# Reshaping a minibinder against a HypC-family chaperone

The target is a HypC/HybG/HupF family hydrogenase formation chaperone from Planctomycetota.

Target sequence: MCLAVPGKVVEVSEDRARVEFNGNVAEVCTALTPGVGRGEWVLIHAGFAITTLDERDALDTWKYLRGVSPSEVQEGVGGDGAT

Starting minibinder, 64 residues: PSEKERRLEALRKKRNDDLKRIDEVAAEAGDSDEDYIFLKENKDGIKKTLREYFEFLKKKIEAA

All structures and changes in binding described here come from computer predictions of the interface, not from measurements.

## The two binder helices and the target's nonpolar surface

Trial 1 makes three swaps in helix 2 of the starting binder: F38Q, L50Q and E52Q. Binder F38 rests on target A46 and F48, L50 lies against target I50 and T51, and E52 grazes target C2. Predicted binding is reduced, so the starting design remains the current lead. Q38 keeps only target F48, Q50 trades its packing for a hydrogen bond to the backbone of target I50, and Q52 stays peripheral. Lost nonpolar contact is a likely cause, though no single swap can be blamed.

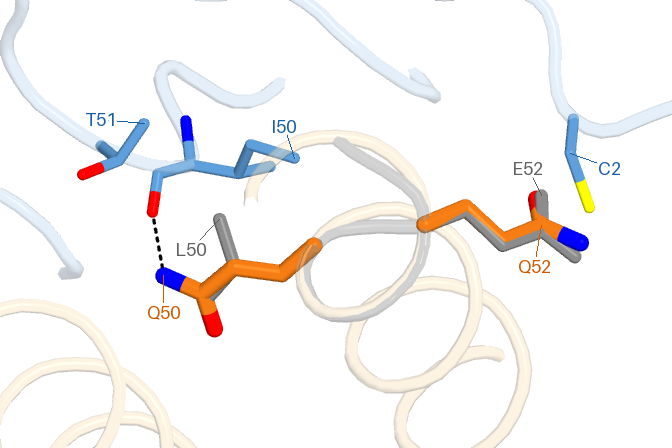
L50Q and E52Q beside target C2, I50 and T51, with old side chains in gray, new ones in orange and target residues in blue. Throughout, dashed lines are the polar contacts of just the one model drawn; the text counts only contacts that most of the models share.

Trial 2 tries Y36L in helix 2, where the tyrosine leans on target A31. Predicted affinity increases, and this design becomes the current lead. The leucine only brushes A31, while binder I46 gains contact with target A46. A smaller side chain may let the helix settle differently, but the contacts at position 36 do not themselves explain the gain.

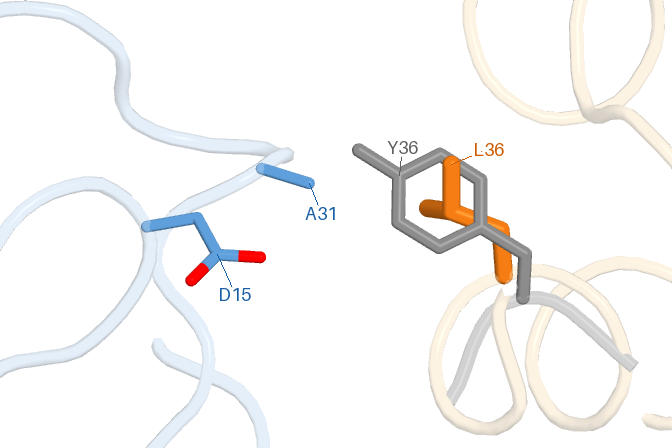
Y36L near target D15 and A31.

Trial 3 combines K4R, I22V and E24R in helix 1. Of the old residues, only I22 has a regular partner, target L32. Predicted binding is essentially unchanged, and the swaps are dropped. V22 still reaches L32, and neither arginine engages the target. Binder T49 picks up target I50 as binder I46 loses target A46. Valine seems large enough to preserve the nonpolar contact.

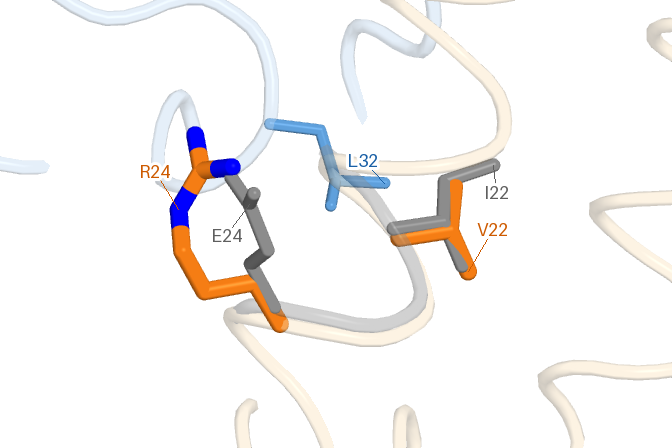
I22V and E24R, shown with target L32.

Trial 4 introduces I46Q in helix 2, replacing an isoleucine that sits against target A46 and I50. The variant scores below the current lead. Q46 leaves both partners to lie against target H45, hydrogen bonding to its side chain and backbone. These bonds probably fail to repay the lost hydrophobic packing and the cost of taking an amide out of water.

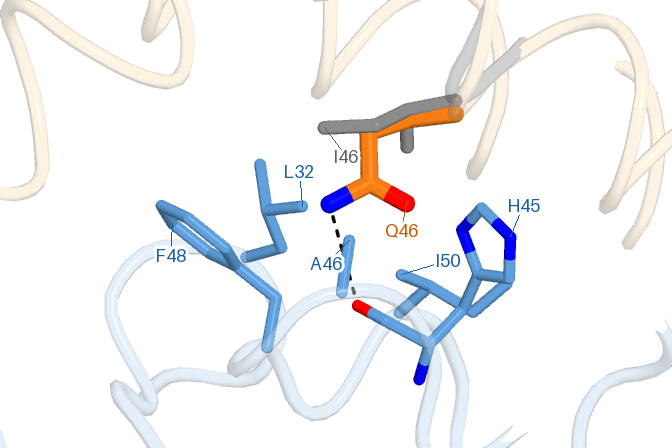
I46Q among target L32, H45, A46, F48 and I50.

## Target R56 and the binder's outer surface

Trial 5 makes the swap R7K in helix 1, where the arginine lies near another positive side chain, target R56. Predicted affinity holds about level, and the lead is kept. Lysine puts the same charge near R56, so any repulsion presumably persists.

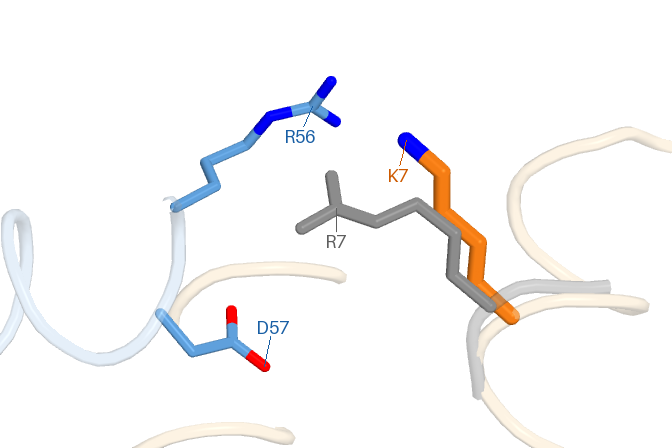
R7K near target R56 and D57.

Trial 6 brings together E9A, N16D and K20A, at helix 1 positions with no lasting hold on the target. The design scores about even with the current lead and is set aside. The new residues also stay clear of the target, which probably explains the indifference, although binder I46 does lose contact with target I50.

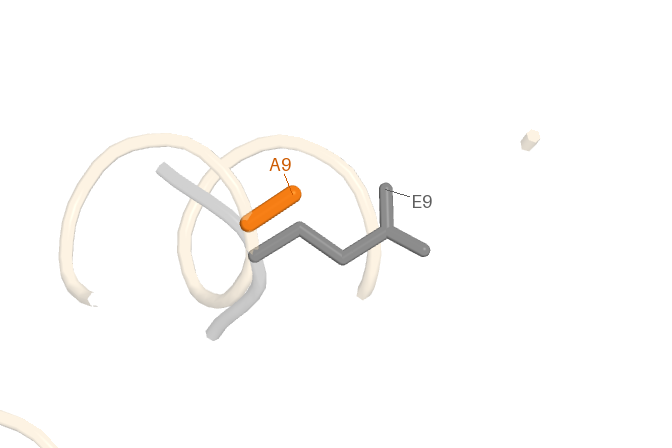
E9A, with no target residue near enough to show.

Trial 7 uses R7E to reverse the binder's positive charge beside target R56. Predicted binding is about the same, so the lead retains R7. The glutamate forms a salt bridge with R56, and binder K60 forms another with target D57, while binder I46 slips off target I50. Salt bridges exposed to water often bring little net benefit, which may be the case here.

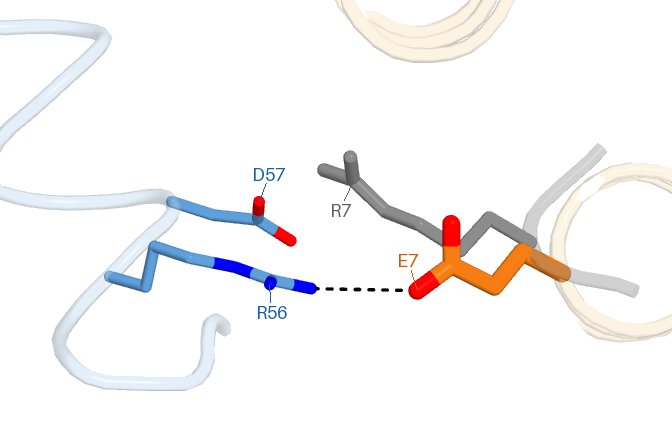
R7E alongside target R56 and D57.

Trial 8 tests R6K, at a helix 1 arginine with no consistent target partner. Predicted affinity is effectively unchanged, and the swap is not kept. The lysine finds no partner either, and binder F38 loses target F48 at no evident cost. A swap that conserves charge outside the interface likely has little to alter.

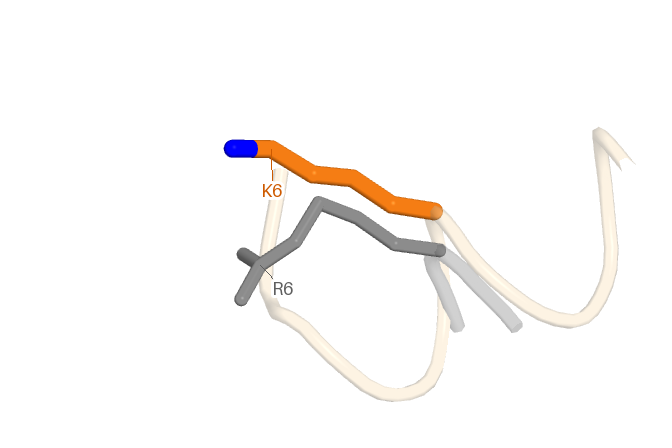
R6K, with no target residue within drawing distance.

Trial 9 applies R7D to the arginine neighboring target R56. The variant scores roughly level with the current lead, which stays. Aspartate, shorter than glutamate, makes no stable contact with the target. Binder K60 again pairs with target D57, and binder F38 lets go of target F48. With positive and negative residues faring alike, charge at position 7 appears to matter little in this lead.

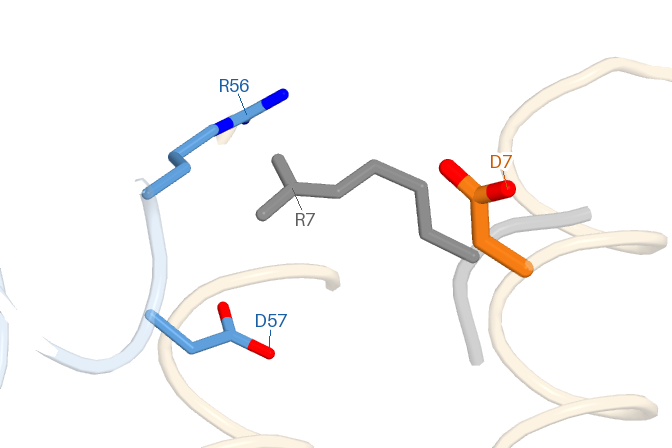
R7D, shown with target R56 and D57.

Trial 10 places R51M in helix 2, where the arginine does not regularly meet the target. Predicted binding is unchanged, and the lead stands. Methionine also remains out of contact, so its nonpolar side chain presumably has no target surface to bury.

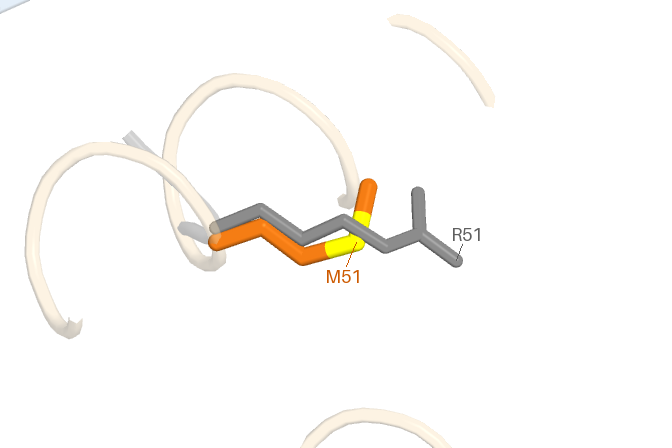
R51M, with no target residue close enough to appear.

## The target strands around H45, F48 and I50

Trial 11 combines R7W in helix 1 with L50S and Y53L in helix 2. Binder R7 is near target R56, and L50 covers target I50 and T51. Binder Y53 nestles against target L43, L53 and T61, and hydrogen bonds to T61. Predicted affinity is far lower than the current lead's.

W7 finds no partner, S50 only skims target I50, and the new leucine keeps the tyrosine's neighbors without its hydrogen bond. Elsewhere, binder I46 gains target H45, binder T49 gains target C2 and I50, and binder F38 loses target F48. Since position 7 tolerates other swaps, the lost packing at 50 and lost bond at 53 are the likelier causes, though the trial does not separate them.

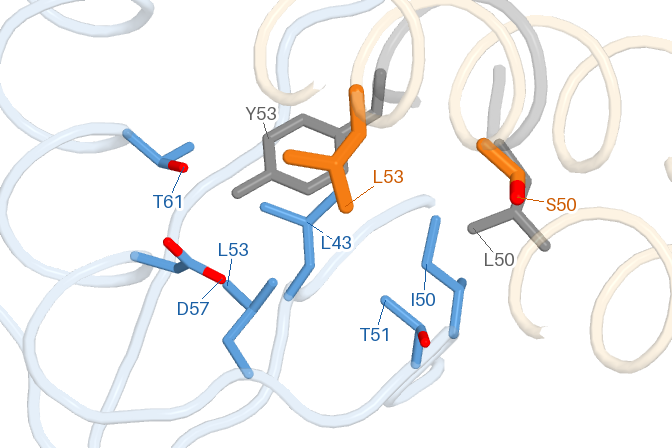
Y53L and L50S facing target L43, I50, T51, L53 and T61.

Trial 12 tries I46R, replacing the binder isoleucine that touches target A46 and I50. The result is a much poorer predicted binder and is discarded. The arginine hydrogen bonds to the backbone of target H45 and A46 and lies along target F48, and the binder shifts on the target. As with glutamine, a polar group seems ill suited to this largely nonpolar patch, and burying a charge would add to the cost.

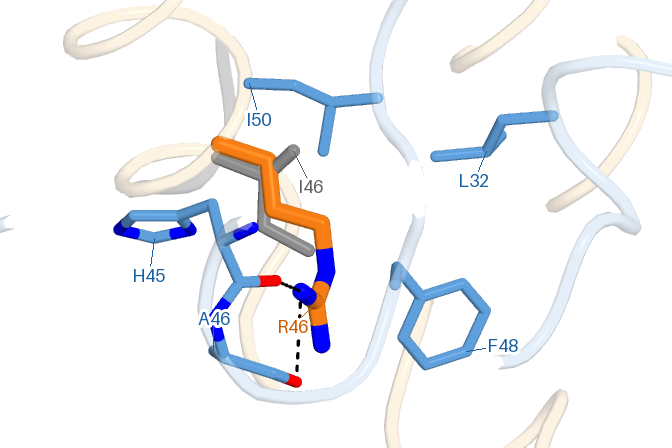
I46R surrounded by target L32, H45, A46, F48 and I50.

Trial 13 tries I46F, replacing the same isoleucine against target A46 and I50. Predicted binding is improved, and the current lead now carries Y36L and I46F. The ring keeps both old partners and adds target H45 and F48. Binder D35 also gains target F48, while binder F38 loses it and binder T49 gives up its hydrogen bond to target H45. A broad hydrophobic side chain probably fills the patch more fully than isoleucine, without the burial cost of glutamine or arginine.

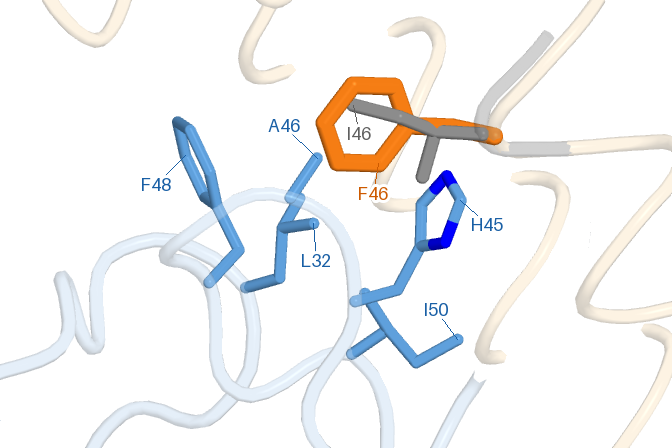
I46F surrounded by target L32, H45, A46, F48 and I50.

Trial 14 makes the swap G45D in helix 2, where the glycine has only glancing contact with target H45. Predicted affinity stays about where it is, and glycine is retained. The aspartate adds a hydrogen bond to H45, but this may simply replace bonds that both groups would otherwise make with water.

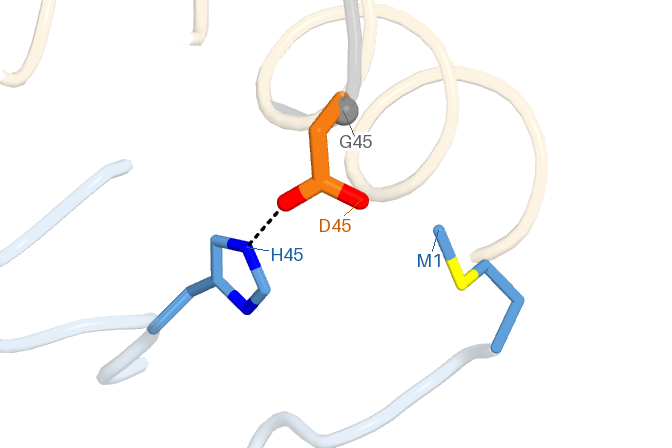
G45D near target M1 and H45.

## The flanks: target R16, the L32 loop and the D57 helix

Trial 15 joins D18E in helix 1 to D35R and L39K in helix 2. Binder D18 hydrogen bonds to target T51. Binder D35 forms a salt bridge with target R16 and touches target C29 and F48, while binder L39 rests against target L32 and F48. The design scores far below the current lead.

E18 touches T51 without the hydrogen bond, R35 abandons its old partners for a salt bridge with target D15, and K39 disengages. Binder F38 also loses target A46. In exchange, binder K14 bonds to the backbone of target T52, binder F46 reaches target L32, and binder D33 is no longer near the similarly charged target D15. The lost polar pairings and hydrophobic contacts likely outweigh these gains, but each swap's share is unknown.

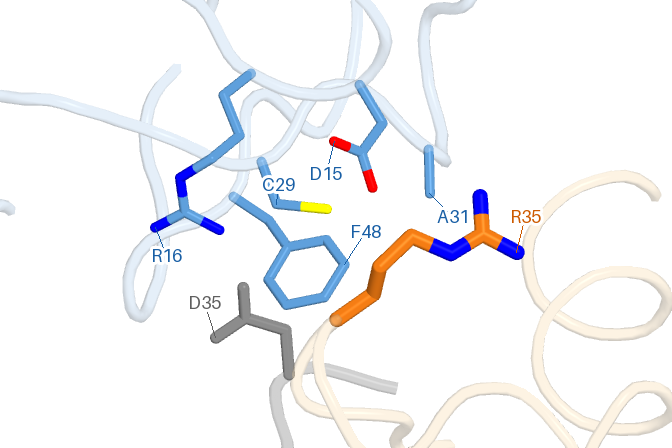
D35R with target D15, R16, C29, A31 and F48.

Trial 16 tests L36M in helix 2, where the current lead's leucine now contacts target F48. Predicted binding is about unchanged, so leucine stays. Methionine touches target A31 as well as F48, and binder F46 gains target L32. The two nonpolar side chains appear to serve equally well, despite the added contacts.

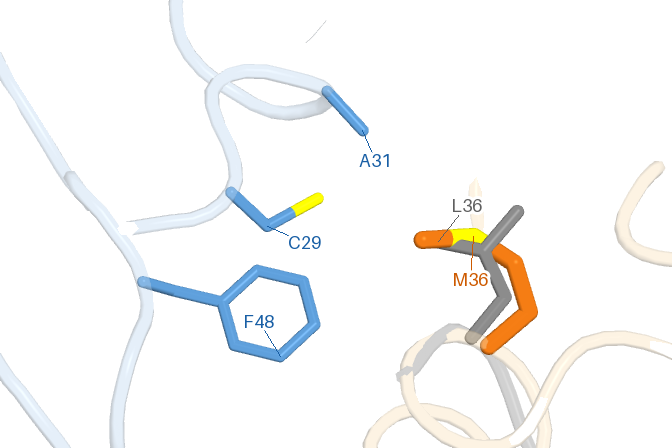
L36M beside target C29, A31 and F48.

Trial 17 introduces L57Y in helix 2, where the leucine lies against target D57. Predicted affinity decreases sharply, and the swap is rejected. Tyrosine keeps that contact and hydrogen bonds to both the side chain and backbone of D57. Binder K14 gains a bond to the backbone of target T52, but binder F56 loses target T61. The bulkier ring may disturb the fit against the target helix, although the contacts do not readily explain so large a drop.

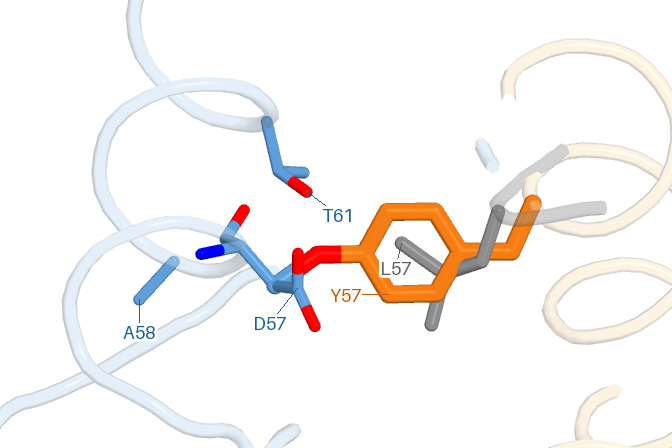
L57Y next to target D57, A58 and T61.

Trial 18 combines R7E and I22V in helix 1 with A64Q at the binder's C-terminus. In the current lead, R7 and A64 have no persistent target partner, and I22 touches target L32. Predicted affinity is higher, and all three swaps enter the lead.

E7 forms a salt bridge with target R56, V22 keeps target L32, and Q64 just reaches R56. Binder K60 gains salt bridges with target D57 and D60, and binder F46 extends to target L32. Better charge pairing along the target helix may be working together with the added packing. No swap can take the credit alone: in the earlier lead, neither R7E by itself nor the set containing I22V makes a clear difference, and A64Q is never isolated.

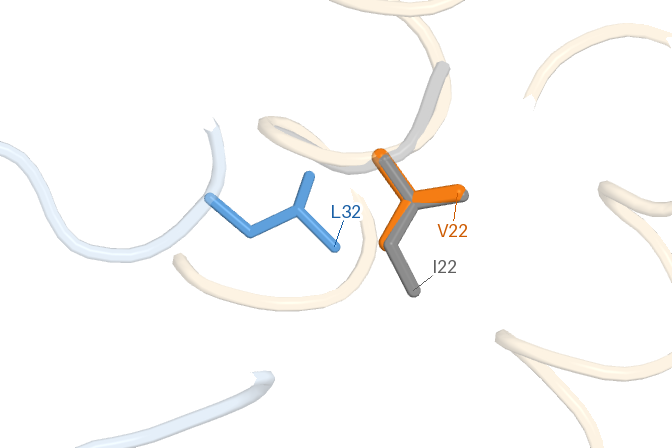
I22V beside target L32.

## The whole interface

The best design overall comes from trial 18 and carries R7E, I22V, Y36L, I46F and A64Q. It is a far better predicted binder than the starting design, and its interface is modelled with confidence.

Final sequence: PSEKERELEALRKKRNDDLKRVDEVAAEAGDSDEDLIFLKENKDGFKKTLREYFEFLKKKIEAQ

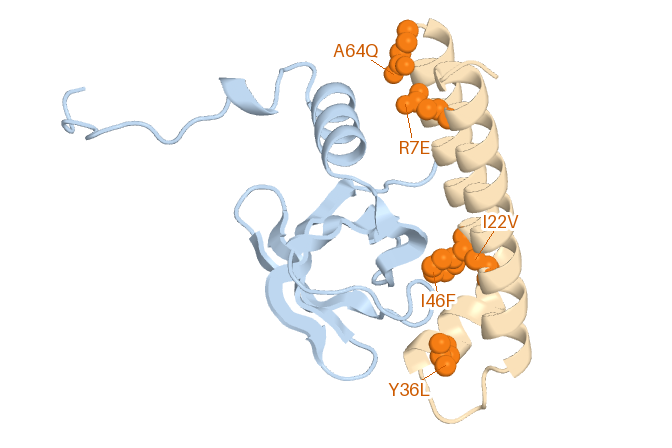
The final complex, with the target in pale blue, the binder in pale orange and side chains that differ from the start as orange spheres.

The predictions favor a hydrophobic center on helix 2. The clearest preference is at binder position 46, where phenylalanine spans target L32, H45, A46, F48 and I50. Binder F38, L39 and L50 extend this surface, and Y53 adds both packing and a hydrogen bond to target T61, though the evidence for these four comes from combined swaps. Leucine is favored over tyrosine at position 36, with methionine comparable to leucine. From helix 1, binder R21, V22 and V25 cover the loop around target L32.

Around that center, the favored design has matched polar partners. Binder K14 and D18 hydrogen bond to target T52 and T51, acidic binder residues 35 and 7 meet target R16 and R56, and binder K60 pairs with target D57 and D60. Binder F56 and L57 supply nonpolar contact along the target helix.

The predictions argue against glutamine or arginine at binder position 46, tyrosine at 57, and sets of swaps that make the nonpolar residues at 38, 39 or 50 polar. Swaps away from the interface do little, and a new hydrogen bond or salt bridge alone is no promise of higher predicted affinity, especially when it displaces hydrophobic packing.